# Mutating a nanobody against cytochrome c oxidase assembly factor 6

A glutamate sits on a helix of trypanosomatid cytochrome c oxidase assembly factor 6, flanked by a lysine and an arginine and just one turn from a hydrophobic strip. This mix of charge and grease is what our nanobody faces. Every structure and binding outcome here comes from computational prediction rather than measurement.

The target sequence: MQNAKKREVCYETRDAFHKCLDTLPEDAEKECASQKRLFEQSCPKSWVAYFEKQREREVILQLQVEQYKGR

The starting nanobody: QVQLQESGGGLVAAGGSLRLSCAASGNISSLKWIGWYRQAPGKERELVASILSLGFTNYADSVKGRFTISRDNAKNTVYLAMASLKPEDTAVYYCAALRNLGLVRRLNYDPDLGYWGQGTQVTVSS

Backbone model:
């Protein structure tokens, strides 16, 4: 239970940070500093690195999907 | 503000090779996504290659196996090595960049969201 709650908070703060980034115009990234801090505090350091890698992988996969669909 | 400047375009025979460069003002490591677009006369701009800050790359099917994107953070430069060039590759090539990965998908449809160079002409003769 308590480990499941800690994981849930980590995932929730990750999603909040990434959603914040997705809604900002270019050059406004610092507007998400509090979300970033909470994410980095709520997740193990190795998981933070893993999720940032996965975020970049997801961008690549979405671009590949857009390439085939946006004909 | 980020300024981008392409170079390395020119006239080349089919089957030939060129290497394009995109020099960035400021620290290129802050750019989360850098891509090469091309636009031929009468056609829509298309993304041909991109590279992310952690090194992941993406290529359009039309250039896979022939084009390679790379970056050199020490030189603040991204490269597009183009091999086995075809007349269909004739276009103005543009370097584009973003600090915010959340905007990458939208950049294909709204160019005002990102930083762009002025373009370099590549012409492949048959």
């Amino acid at each position: 239970m308590q480990n499941a709650k800690k994981r849930e908070v980590c995932y929730e703060t990750r999603d909040a940070f990434h959603k914040c980034l997705d809604t900002l115009p270019e050059d406004a990234e610092k507007e998400c500093a509090s979300q970033k801090r909470l994410f980095e505090q709520s997740c193990p350091k190795s998981w933070v690195a893993y999720f940032e890698k996965q975020r970049e992988r997801e961008v690549i996969l979405q671009l590949q999907v857009e390439q085939y669909k946006g004909r | 503000q980020v300024q981008l400047q392409e170079s390395g375009g020119g006239l080349v025979a089919a089957g030939g090779s060129l290497r394009l460069s995109c020099a960035a003002s400021g620290n290129i490591s802050s750019l989360k996504w850098i891509g090469w677009y091309r636009q031929a006369p009468g056609k829509e701009r298309e993304l041909v290659a991109s590279i992310l800050s952690l090194g992941f790359t993406n290529y359009a099917d039309s250039v896979k196996g022939r084009f390679t994107i790379s970056r050199d953070n020490a030189k603040n430069t991204v490269y597009l090595a183009m091999a086995s060039l075809k007349p269909e590759d004739t276009a103005v090539y543009y370097c584009a960049a973003l600090r915010n990965l959340g905007l990458v998908r939208r950049l294909n449809y709204d160019p005002d969201l990102g930083y762009w160079g002025q373009g370099t002409q590549v012409t492949v003769s048959s």

Residues are numbered sequentially along each chain, without an antibody numbering scheme. The glutamate is target E56, and the strip is V59, I60 and L63. The binder's CDR2 loop lies against this helix, while CDR3 also reaches the target's L21 to D27 stretch. Each mutant is compared with the parent sequence, meaning the best design so far.

1. How does R105H change affinity for the target? The prediction is that it lowers it. In CDR3, R105 rests against target Q62, and with histidine there the complex has no reliable predicted arrangement. The shorter, mostly neutral side chain may lack reach or charge that this parent depends on.

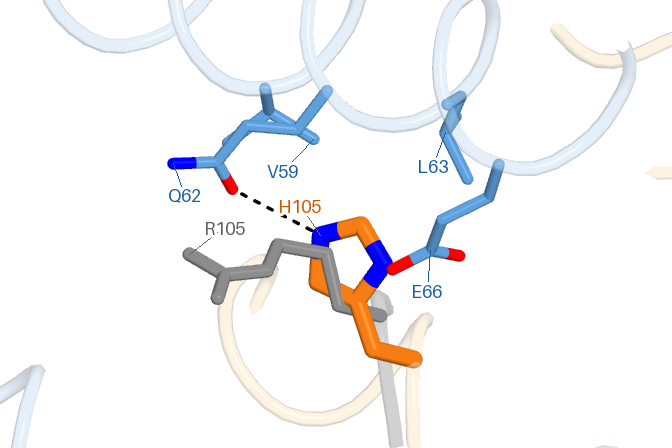
R105H beside target V59, Q62, L63 and E66, with the old side chain in gray, the new one in orange and target residues in blue. Dashes in these pictures mark polar contacts in a single prediction; only those that persist from model to model count as bonds in the text.

2. Does L54I reduce the binder's affinity? Yes, predicted affinity falls sharply. L54 in CDR2 lies against target K53 and E56, and its backbone hydrogen bonds to E56. The mutant cannot be placed with confidence. Isoleucine branches closer to the backbone than leucine, which may disturb the loop where it meets the glutamate.

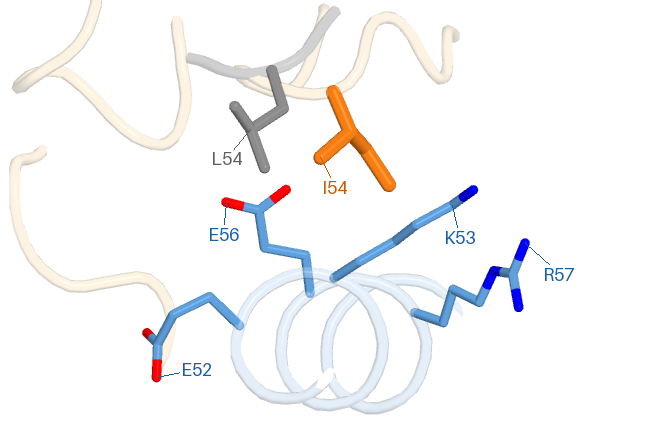
L54I with target E52, K53, E56 and R57.

3. Does the R99L mutant retain less affinity than the parent sequence? Yes, it is predicted to retain less. R99 in CDR3 forms a salt bridge with target D27, and meets E26 through packing and a backbone hydrogen bond. Leucine yields no dependable binding geometry, plausibly because it offers this acidic patch no positive charge.

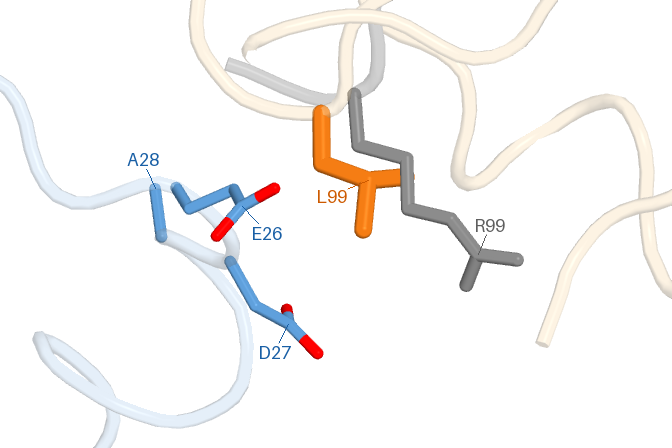
R99L with target E26, D27 and A28.

4. What is the verdict on N58Y: tighter, looser or the same? Tighter, as modelled. N58 in CDR2 touches target I60 and hydrogen bonds to Q64. Tyrosine reaches farther, lying against L63 and Q64 and bonding to Q67, while the backbone of binder D61 also gains a bond to Q67. Covering more of the helix seems to outweigh a new approach between the positive charges of binder R105 and target K69. N58Y is carried forward.

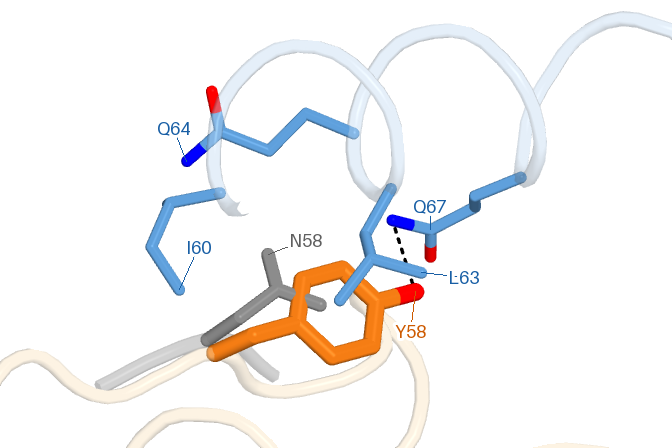
N58Y with target I60, L63, Q64 and Q67.

5. With R105H on this new parent, is binding tightened or loosened? Seemingly neither, in the prediction. Arginine here touches target Q62 and pairs with E66, but sits near K69. Histidine hydrogen bonds to Q62 and E66 and nestles against them and L63, apparently a fair trade. Y58 may steady the interface enough to tolerate a previously harmful mutation. The parent keeps R105.

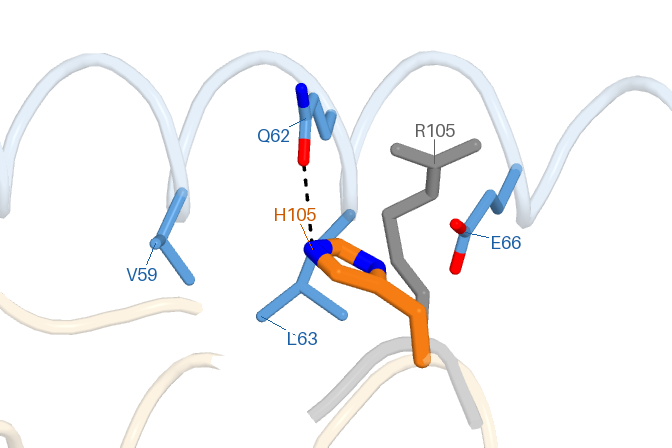
R105H with target V59, Q62, L63 and E66.

6. What does F56N+Y58N do to affinity? It probably lowers it, according to the model. In CDR2, F56 spreads across target K53, E56, R57 and I60, whereas asparagine offers just a hydrogen bond to E56. Reverting position 58 restores its original contacts, and binder D61 loses its bonds to Q67 and Y68. Mutant 4 makes the reversion a likely contributor, but the effect of F56N cannot be separated out.

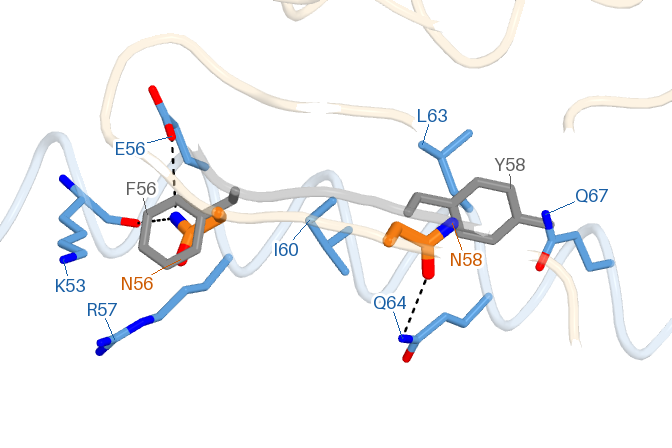
F56N+Y58N with target K53, E56, R57, I60, L63, Q64 and Q67.

7. Does S53T reduce affinity? No, computed affinity seems steady. Serine and threonine at this CDR2 position both hydrogen bond to target E56, so the shared hydroxyl probably does the work and the extra methyl adds little. S53 stays.

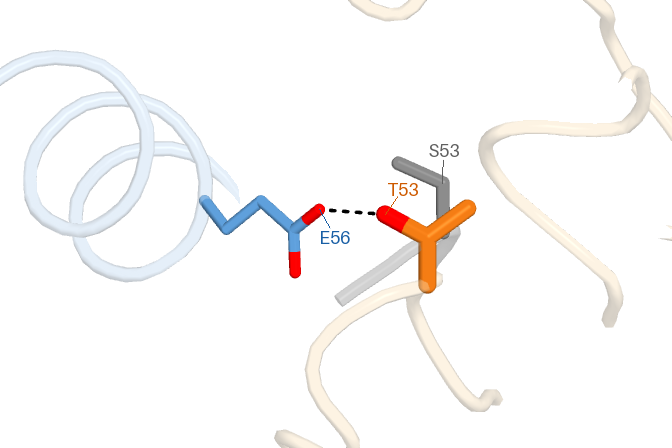
S53T with target E56.

8. Does F56S+T57I retain less affinity than the parent sequence? No, it is expected to hold more. Serine gives up the ring's contacts with target K53 and R57, but hydrogen bonds to E56 through both side chain and backbone. Binder position 57 only grazes I60, before and after. Nearby, the backbones of binder S53 and L54 gain bonds to E56 and K53 respectively, although Y58 loses its bond to Q67. CDR2 may fit more closely around the glutamate. Both mutations are kept, and neither can take sole credit.

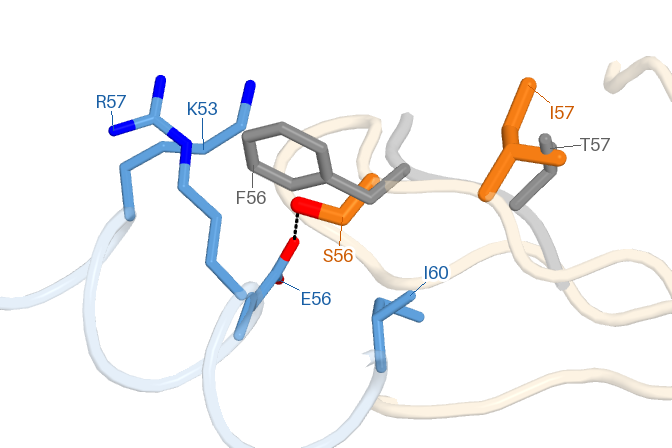
F56S+T57I with target K53, E56, R57 and I60.

9. Is binding with L52V+L54V tighter, looser or the same? Looser, by prediction. With these CDR2 leucines shortened, position 52 loses target V59, and position 54 loses E52 and its backbone bond to K53. The bonding from binder S53 and S56 to E56 also thins out. Valine may be too short, or branched too near the backbone, at either position or both.

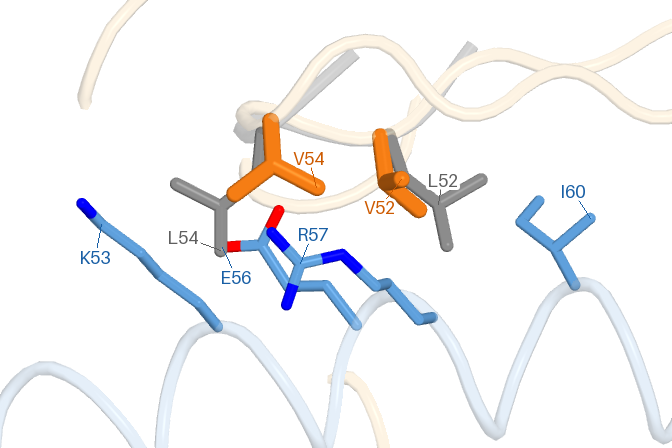
L52V+L54V with target K53, E56, R57 and I60, the old binder laid onto the new pose.

10. Does L54F tighten or loosen binding? It loosens it, by the look of the model. The ring keeps leucine's packing partners and adds target A49, but the backbone bond to K53 disappears. Binder L52 also loses V59, and N100 loses its bonds to the backbone of target L21 and L24. With isoleucine also faring poorly, leucine's particular shape seems to matter more than hydrophobic bulk.

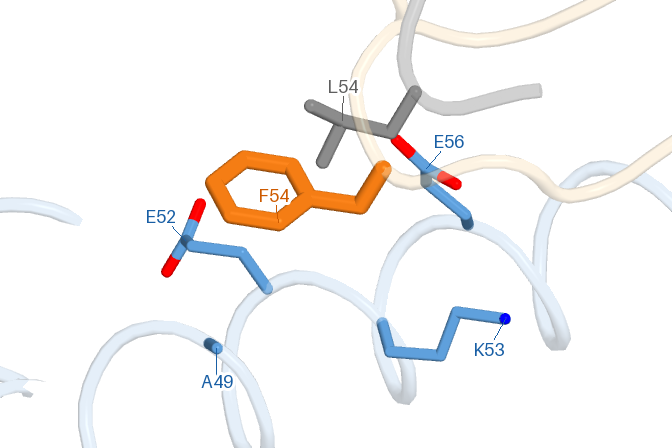
L54F with target A49, E52, K53 and E56.

11. How does G102P change affinity? It is predicted to lower it. G102 in CDR3 only brushes target D22 and R55. Proline settles against L24, but binder N100 loses its bonds to the target backbone, and binder K32 its salt bridge with E29. Proline's rigid ring may rule out a loop shape that glycine allows.

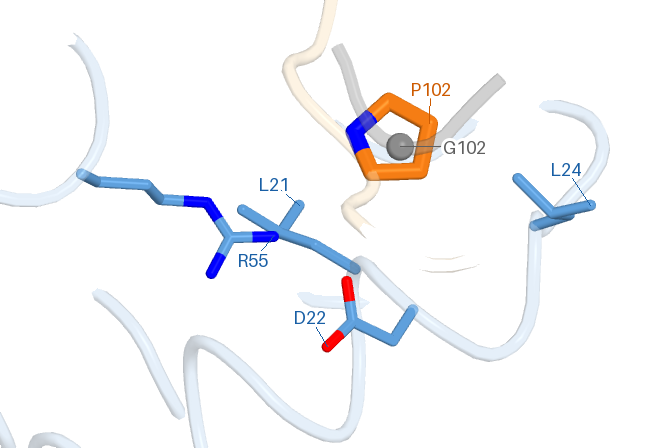
G102P with target L21, D22, L24 and R55.

12. Does N100W reduce the binder's affinity? Yes, modelled affinity decreases. This CDR3 asparagine hydrogen bonds to the backbone of target L21 and L24, while tryptophan leans on L21 and A28 instead. Binder K32 also parts from E29, and L103 from P25. A small amide likely suits exposed backbone better than a bulky ring does.

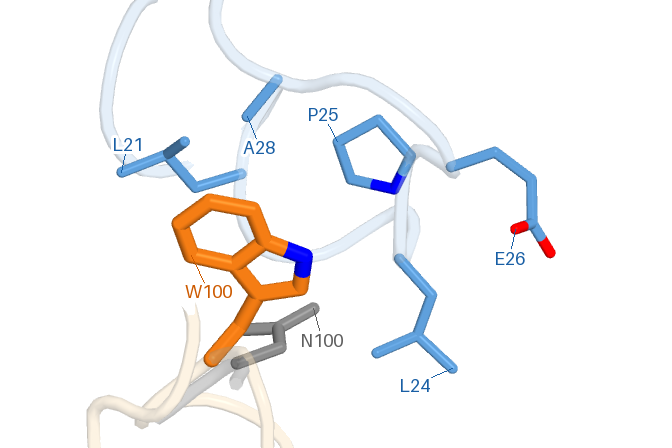
N100W with target L21, L24, P25, E26 and A28.

13. Does S50N retain less affinity than the parent sequence? Yes, it is computed to retain less. S50 in CDR2 skims target L63, and asparagine makes similarly faint contact with I60 and L63. Binder Y58 even regains its bond to Q67, so the contacts do not explain the loss.

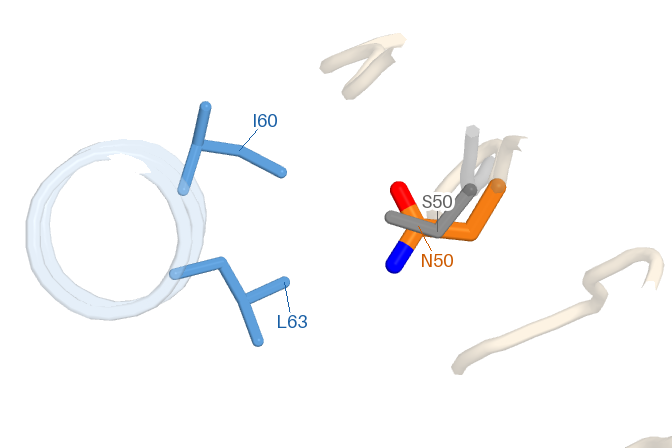
S50N with target I60 and L63.

14. What is the verdict on L103A: tighter, looser or the same? Tighter, in the prediction. L103 in CDR3 presses against target P25, whereas alanine hardly reaches L24. No new contact accounts for the gain, though a smaller side chain might let the two loops sit together more easily. L103A joins the parent sequence.

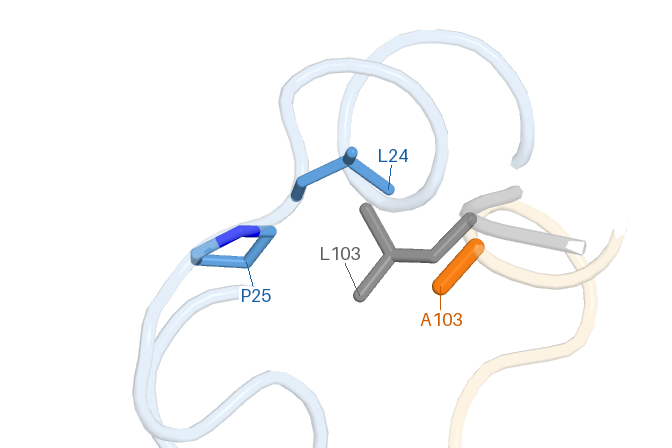
L103A with target L24 and P25.

15. With R106N+L107G, is binding tightened or loosened? Loosened, the model suggests. Neither CDR3 position has much contact with the target before or after. Their neighbor R105, however, leaves target Q62 and E66 for a salt bridge with D22, close to the like charge of R55. One or both original residues may help hold the loop so that R105 points toward E66.

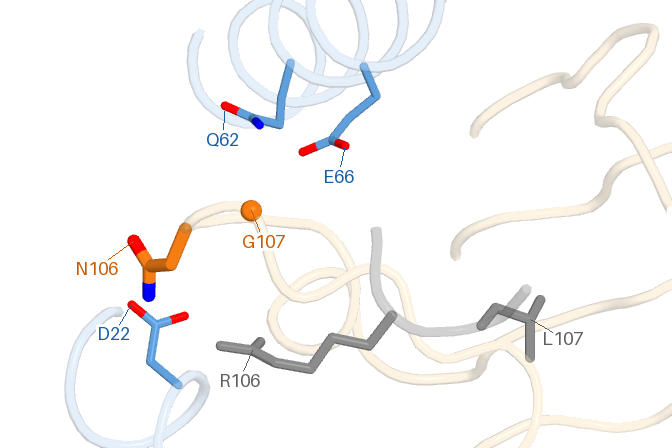
R106N+L107G with target D22, Q62 and E66, the old binder laid onto the new pose.

16. How does V104A change affinity? It probably raises it, going by the prediction. V104 in CDR3 sits against target V59 and L63, which alanine only just reaches. Reduced contact does not itself explain a gain. Perhaps removing the branched side chain eases crowding against the helix. V104A is carried forward.

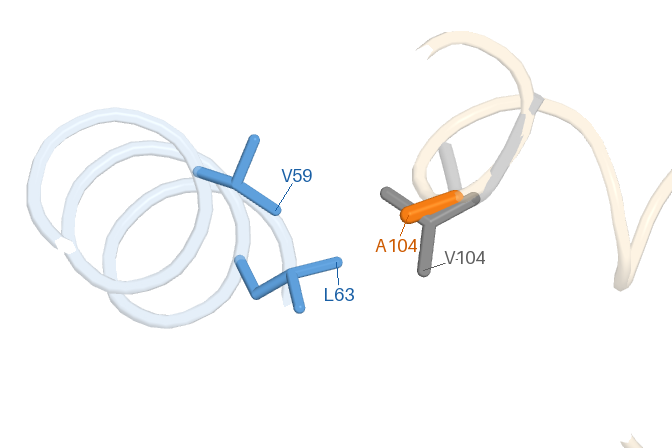
V104A with target V59 and L63.

17. Does L52Y+N100V reduce affinity? Yes, predicted affinity drops steeply. In the parent, L52 in CDR2 contacts target E56, V59 and I60, while N100 in CDR3 bonds to the L21 backbone and touches L21 and A28. No trustworthy pose emerges for the mutant. Tyrosine may crowd the helix, and valine's side chain cannot hydrogen bond, but the blame cannot be divided between them.

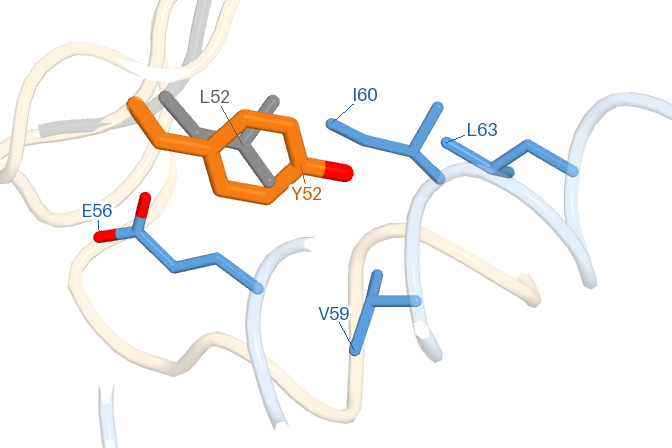
L52Y with target E56, V59, I60 and L63.

The best design overall is mutant 16, which carries F56S+T57I+N58Y+L103A+V104A. It is predicted to bind far better than the starting nanobody, and its interface is modelled with confidence.

Its sequence: QVQLQESGGGLVAAGGSLRLSCAASGNISSLKWIGWYRQAPGKERELVASILSLGSIYYADSVKGRFTISRDNAKNTVYLAMASLKPEDTAVYYCAALRNLGAARRLNYDPDLGYWGQGTQVTVSS

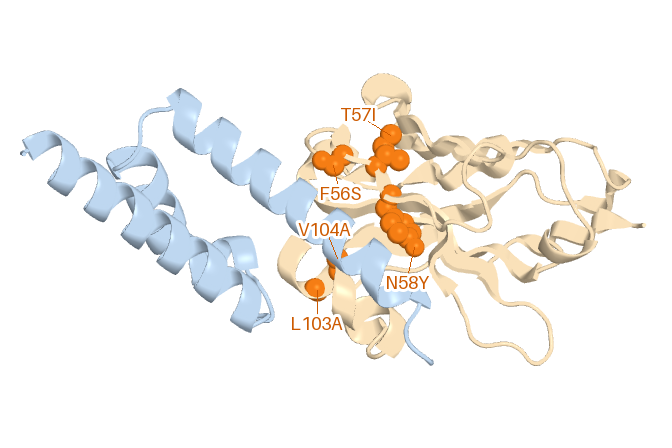
The whole final complex, with the target in pale blue, the binder in pale orange and side chains that differ from the start as orange spheres.

So what does this target want from a binder? The predictions favor a CDR2 that surrounds target E56 with hydrogen bonds, using small hydroxyl side chains at binder positions 53 and 56 along with the loop's backbone. Serine at 56 is supported only in combination with I57. Leucines at 52 and 54 supply the packing, and tyrosine at 58 covers target I60, L63 and Q64. That coverage seems more important than the tyrosine's bond to Q67, which the best design lacks and several poorer mutants have. From the framework, L47 meets target L63, and D61 bonds to Q67 and Y68.

In CDR3, the predictions favor asparagine at 100 to bond to the target backbone, glycine at 102 and alanines at 103 and 104. L101 rests on target E56 and V59, and R105 pairs with E66, although histidine does about as well in a parent carrying Y58. They disfavor reshaping the CDR2 leucines, placing asparagine at 50, swapping R99 or N100 for hydrophobic residues, stiffening position 102 with proline, and changing R106 and L107 together. Extra contact alone is a poor guide here: larger side chains at 54, 100 and 102 each find new packing, but each costs hydrogen bonds and predicted affinity.